# Interface mutations in a minibinder against an actinomycete amidohydrolase-related protein

The target is an amidohydrolase-related domain-containing protein from Actinomycetes, possibly one domain of a longer chain. The site considered here spans helices and loops bearing nonpolar, small polar and acidic side chains.

Target sequence: MFRASAPLVDTHAHIFYRGLTPTANARYVPHYDATLDQYLSVLTAHGVARGVLVQPSFLGSDNSYLLTALAAEPDRLRGVVVVDDATLQCELSEERVRALDAAGVRGVRLNLVGQPVPDLFSASWMVAGEVMADSRWHLEIQASGQQWLELAPALSAWPTKLVIDHLGLPKREHPGAIEAVLNLAGLDKCWVKVSAPYRSSYDQAESIFSLFLKRGSTDRLLYGSDWPFTRHEDNGYPELLAWARKLAGEELLNRMMTTNAYTLLEWPAESDNLVAEPILQRPN

Starting minibinder, 67 residues: MSERERRLREALEAIEEHLGVRPEDVLAALPPETILVLAERARRGGPELRALKLVLRRAVREARRRR

Predicted complex (target, then binder):
């Protein structure tokens, strides 16, 4: 009777602090800290046991802070890294992927907003994809509009699991792109993060969500907070949870934060993680 | 036959020629738009051809598991 409920997973958040070096071409750099300790406090305050840390684009392929956080909290955190596609063979070698996997990394993210779409059919990307697939990693994509039409053929053939960030950042003026996202989400290998409605609009996020319910599988929807809501900091963690609850209902939201996330991440549903150790001696 | 159907047939022929996978297996595994792009890449040849063959064979294998 007093068994802990299954640990809830927040599948999308970022950490950083002002001492880190952003990439030279970053379009936005936050002027505040969003540290690991702050994130863990937010999780605890809202009854969320686990988090997936996604490398922020402005830090580029220097995943060192993310990896430090995974090492500090291996029972509570998993990671999604960014790689430099100019040195892909080195960054996603079998040895490197095995080491990152042991450290708690479960995928690679492409944030393509404002960027050219990479050639995922290139030899270097196809080789990297096979290495990722051998470790059962996912490729995670943030893209918008017509980029989905460019991506869809290669993603349909892509060898790993796929994760579509933020409902695909829907734009109603691009109905063909919305259709491409819905078709991708129908693939057995594809998950969708129900997250960050403010990055498209609440109206468009809610509209495409209803289409996912009709045409996709509810077993492959995920919840992510997108904490700390960069460039949208007037949002709040409990308000975004409430938004997702209103949109999906309590039962589906629970599955989005438990069994669906456990399946994507191959993360056992063990309840011992609900009694977390205090955070001590963490790097800043 | 429509122009789209003709293009798809030609794409499947190119895939069989260059990648060695039968049209019916490709159709079961991939949507038409992906087949068209894959055929275009296969016709180019070059260093990516081996990787394309492996990816296609994985997709076919996965489609057979779902049957």

All structures and binding outcomes come from computed models of the complex, not from measurement. Each variant is made from, and compared with, the best design so far, called the parent. Mutations always refer to the binder. The first parent is the starting design, which has no reliable placement on the target.

## T34->Y + V55->F

Aromatic residues at position 34 in helix 3 and position 55 in helix 4 give a poorer predicted binder. The rings add potential packing surface, but the pose stays uncertain, so contacts cannot explain the decline.

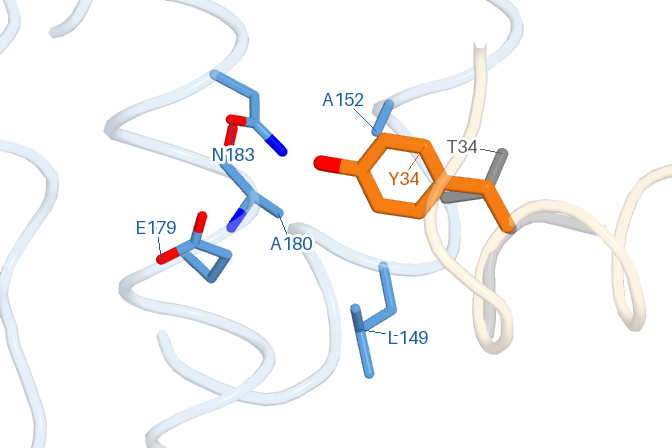
T34->Y near target A152, E179 and N183, with the parent overlaid on the variant's pose, the old side chain gray, the new orange and target residues blue. The close-ups each come from a single predicted structure, whose polar contacts are dashed; the text follows the consensus of the predictions, so the two can differ.

## L30->F + R41->L

With phenylalanine at loop position 30 and leucine in helix 3, predicted affinity decreases. Enlarging one nonpolar side chain and removing a positive charge yields no dependable interface to interpret.

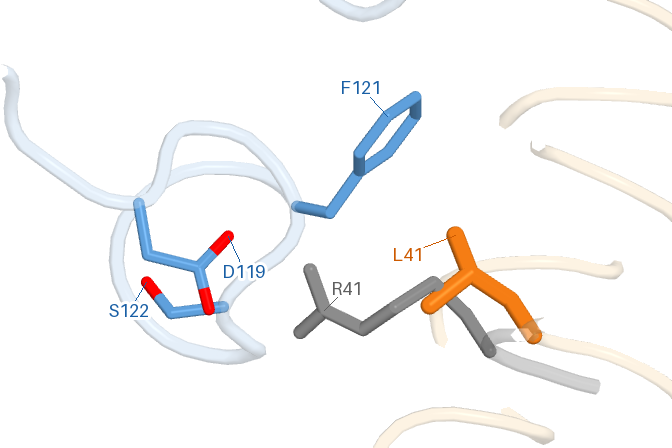
R41->L with target D119, F121 and S122.

## T34->I + E48->L

Replacing polar residues in helices 3 and 4 with isoleucine and leucine lowers predicted affinity. The binder is more hydrophobic, yet its placement remains unresolved.

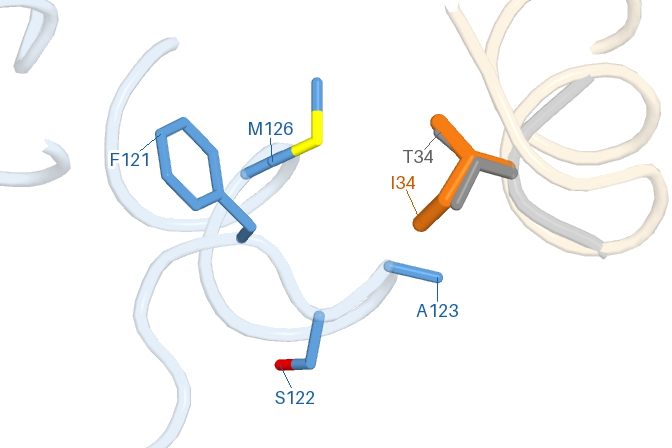
T34->I with target F121, A123 and M126, the parent overlaid on the variant's pose.

## L52->W + R66->K

Tryptophan and lysine in helix 4 leave predicted affinity essentially unchanged. A defined pose does appear: W52 hydrogen-bonds to the backbone of target F121 and rests against M126, while K66 has no consistent partner. These plausible contacts bring no clear gain, and neither mutation is kept.

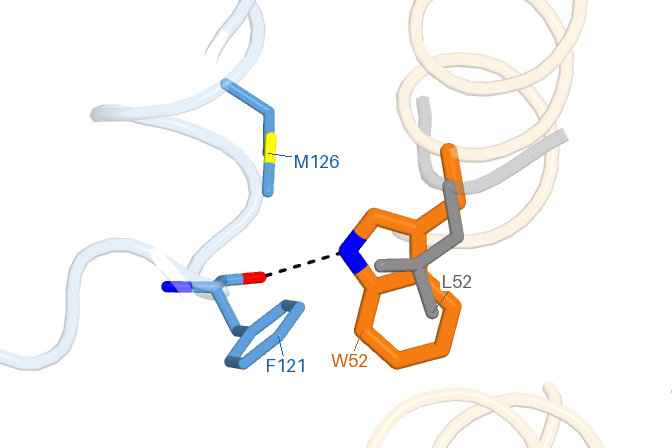
L52->W with target F121 and M126.

## L30->A + T34->L

Alanine in the loop and leucine in helix 3 make a poorer predicted binder. One mutation trims a nonpolar side chain and the other removes a hydroxyl, but without a trustworthy pose the cause is unclear.

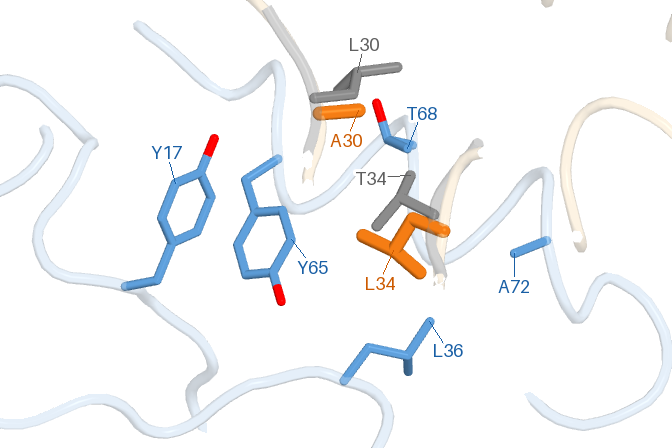
L30->A + T34->L with target Y17, L36 and Y65, the parent overlaid on the variant's pose.

## E48->K + R66->M

Predicted affinity falls with lysine and methionine at opposite ends of helix 4. The pair reverses one charge and removes another without settling the binder on the target.

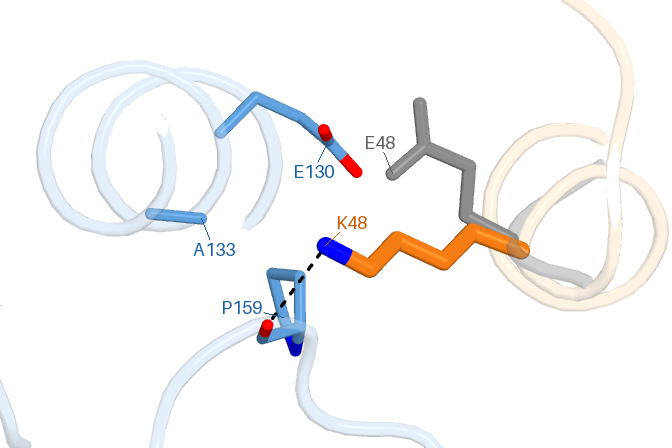
E48->K with target E130, A133 and P159, the parent overlaid on the variant's pose.

## R41->L + V55->D

Leucine in helix 3 and aspartate in helix 4 reduce predicted affinity. Both shift the net charge in the negative direction, which may suit an acidic site poorly, although no reliable contacts support this reading.

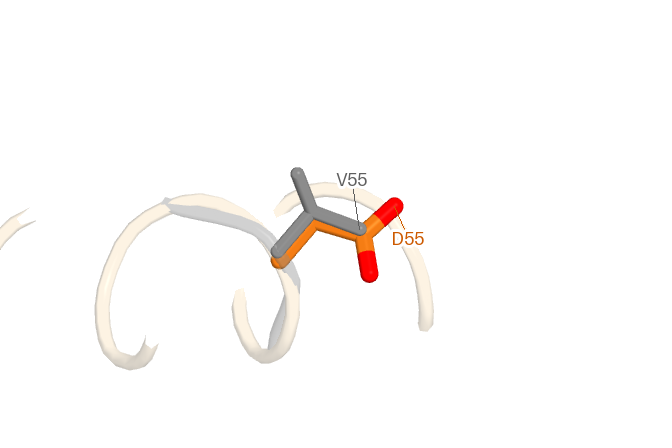
V55->D with the parent overlaid on the variant's pose and no target residue near enough to draw.

## R41->V + R58->K

Exchanging arginines in helices 3 and 4 for valine and lysine produces a poorer predicted binder. Valine generally favors helices less than arginine does, but the uncertain pose leaves the reason open.

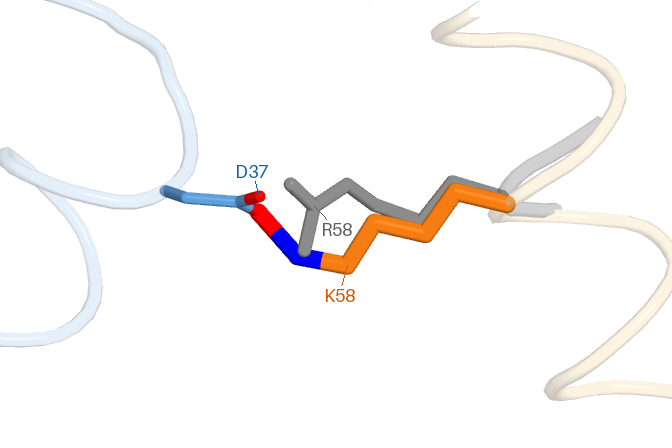
R58->K with target D37, the parent overlaid on the variant's pose.

## P31->T + E33->R

With threonine in the loop and arginine early in helix 3, predicted affinity decreases. Losing proline may loosen the loop, though there is no well-defined interface against which to judge this.

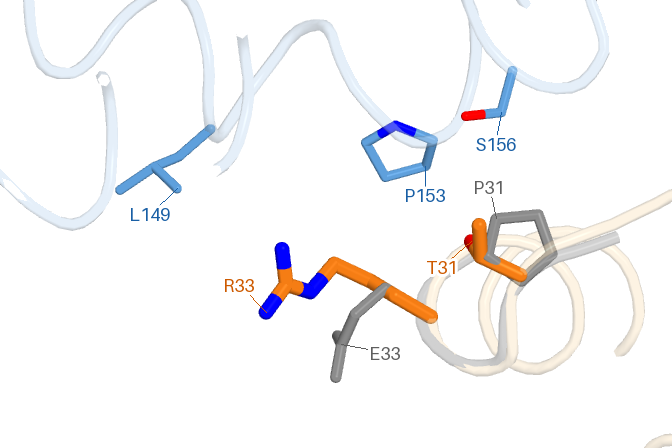
P31->T + E33->R with target L149, P153 and S156.

## R41->E + E48->K

Opposite charge reversals in helices 3 and 4 give a poorer predicted binder. Net charge is preserved, suggesting that the location of the charges matters, but the docking remains ambiguous.

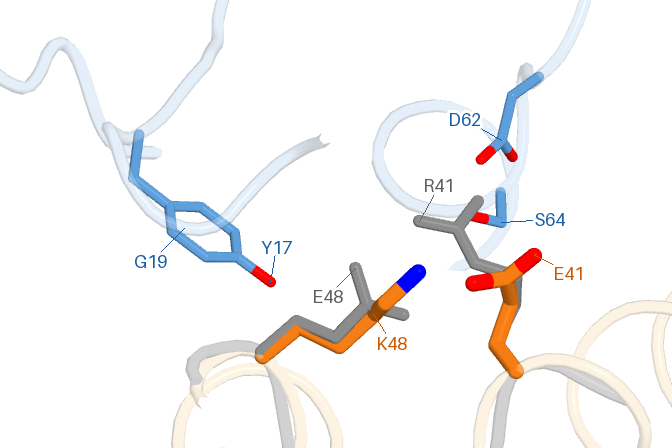
R41->E + E48->K with target Y17, D62 and S64, the parent overlaid on the variant's pose.

## P31->D + V37->E

Acidic residues in the loop and helix 3 lower predicted affinity. Both replace nonpolar side chains with groups that are costly to bury, and no credible pose emerges.

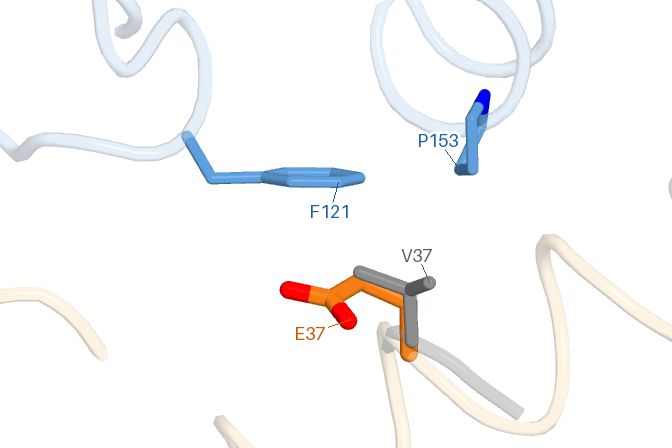
V37->E with target F121 and P153.

## T34->A + R41->E

Alanine and glutamate in helix 3 yield a poorer predicted binder, again without a settled pose. Every variant replacing R41 fares worse, which suggests a useful arginine, though each also carries a second mutation.

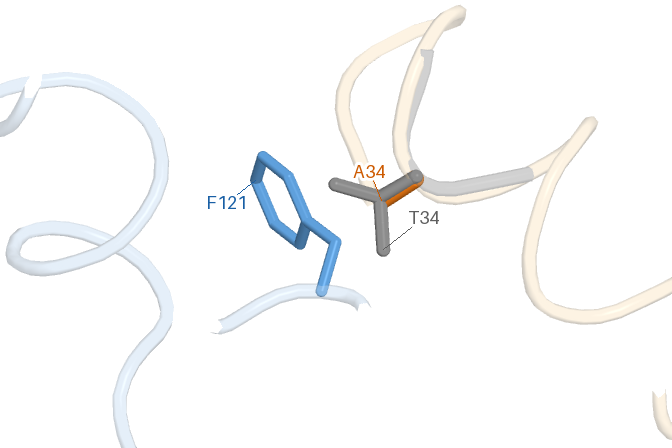
T34->A with target F121, the parent overlaid on the variant's pose.

## L38->F + P47->A

With phenylalanine in helix 3 and alanine in the loop before helix 4, predicted affinity stays about level. The added ring and less constrained backbone leave the placement unresolved, and the parent is retained.

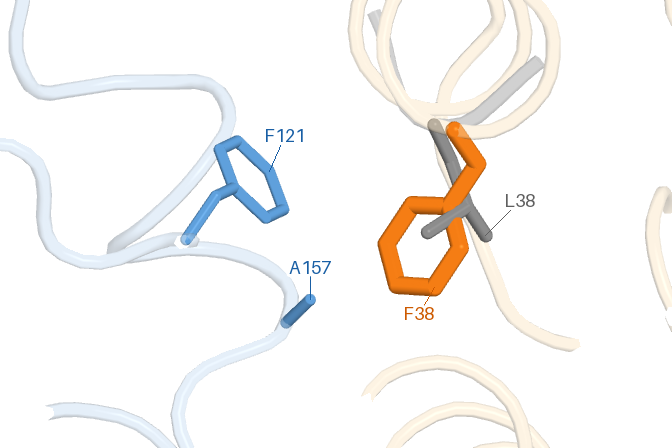
L38->F with target F121 and A157.

## T34->V + V37->E

Valine and glutamate on successive turns of helix 3 decrease predicted affinity. No firm contacts explain this, although the other variants replacing T34 or V37 also decline. The starting design remains the parent.

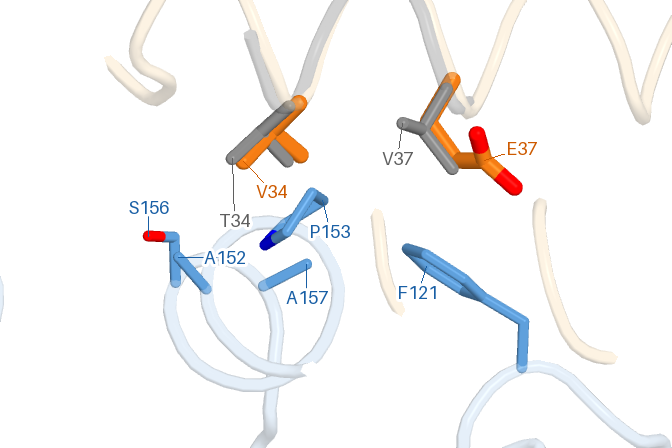
T34->V + V37->E with target F121, P153 and A157.

## L54->R + V55->M

Arginine and methionine at adjacent positions in helix 4 make a better predicted binder. The previously uncertain pose becomes defined, with M55 lying against target M126 and A157 and R54 just grazing target E130.

Methionine is longer and more flexible than valine and may reach this nonpolar patch more easily, while arginine suits an acidic neighbor. Their contributions cannot be separated, and both pass into the new parent.

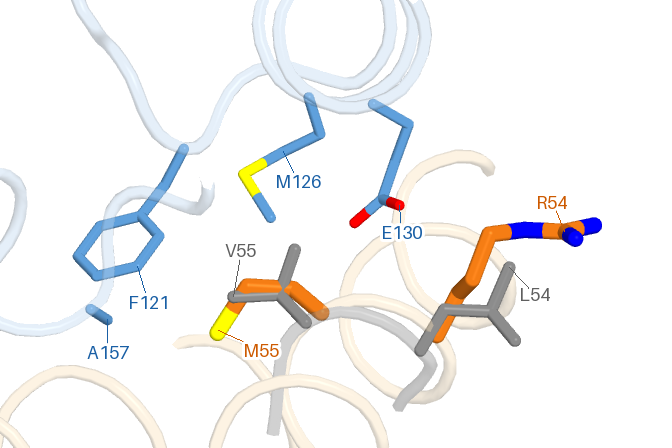
L54->R + V55->M with target F121, M126, E130 and A157.

## L38->M + A51->P

With methionine in helix 3 and proline near the start of helix 4, predicted affinity increases greatly. L38 has no consistent target partner, whereas M38 meets F121. A51 touches only target M126, whereas P51 also reaches A123 and V127. Elsewhere, binder M55 gains contact with target W158, and binder E48 meets target M126 while approaching the like-charged D119.

Broader nonpolar packing probably explains the gain, and proline may be tolerated because it lies so early in the helix. Neither mutation is tested alone, and both are carried forward.

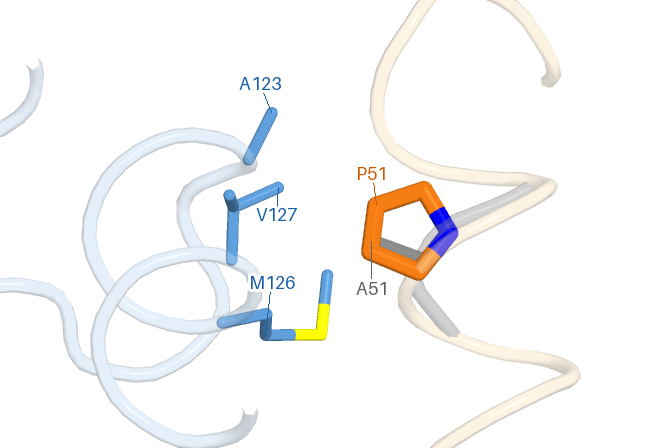
A51->P with target A123, M126 and V127.

## L52->R + M55->E

Arginine and glutamate in helix 4 produce a far poorer predicted binder. In the parent, L52 and M55 both cover target F121 and M126, and M55 extends to A157 and W158. The variant no longer docks reliably, probably because charged groups are hard to bury on this nonpolar surface. Either mutation or both may be responsible, and the parent stands.

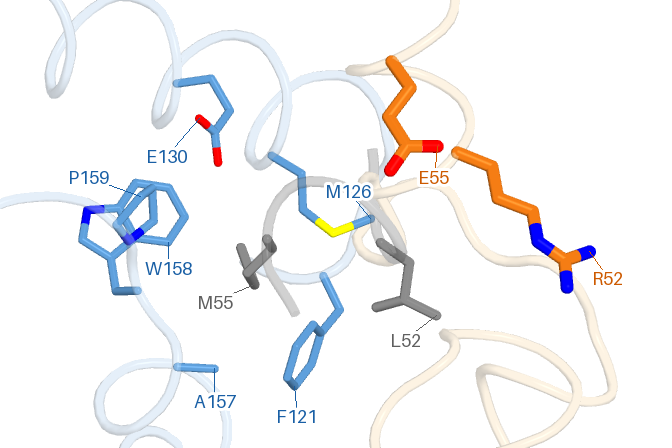
L52->R + M55->E with target F121, M126, A157 and W158, the variant overlaid on the parent's pose.

## L38->M + A51->P + L54->R + V55->M

The best design carries these four mutations. It is a far better predicted binder than the starting design, and its interface is modelled with confidence.

Final sequence: MSERERRLREALEAIEEHLGVRPEDVLAALPPETILVMAERARRGGPELRPLKRMLRRAVREARRRR

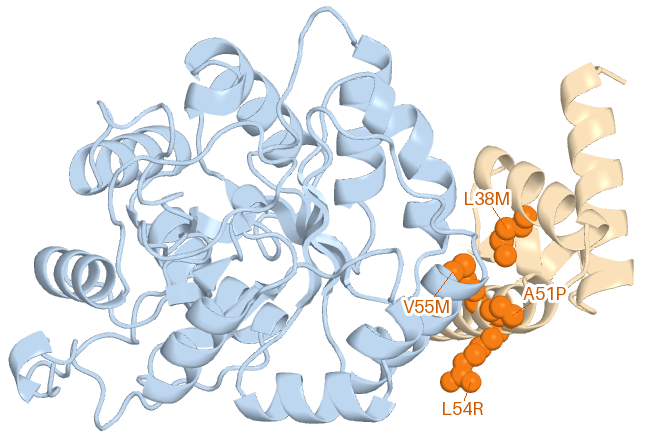
The whole final complex, with the target pale blue, the binder pale orange and side chains that differ from the start as orange spheres.

The predictions favor a nonpolar center over target F121 and M126, formed by binder M38, P51, L52 and M55. Flexible aliphatic side chains suit positions 38, 52 and 55, and a compact ring suits 51. Alongside, binder L30 and P31 meet target A157 and S156 respectively, and V37 lies against target F121 and P153. Binder T34 hydrogen-bonds to the P153 backbone, suggesting a preference for a small hydroxyl-bearing residue.

Around this center, the models favor long, positive side chains facing the target's acids. Binder R41 forms a salt bridge with D119 and a hydrogen bond to the F121 backbone, while binder R54 and R58 each pair with E130 and D134. Binder E48 contacts target S122, A123 and M126, and although it sits near D119, variants placing leucine or lysine there in the starting design fare worse.

The predictions argue against charges at binder positions 52 and 55, glutamate at 37, and replacement of L30, P31, T34 or R41. Variants adding aromatic bulk bring no gain. Because all mutations come in pairs, mostly on a parent with an uncertain pose, these preferences for individual positions remain inferences.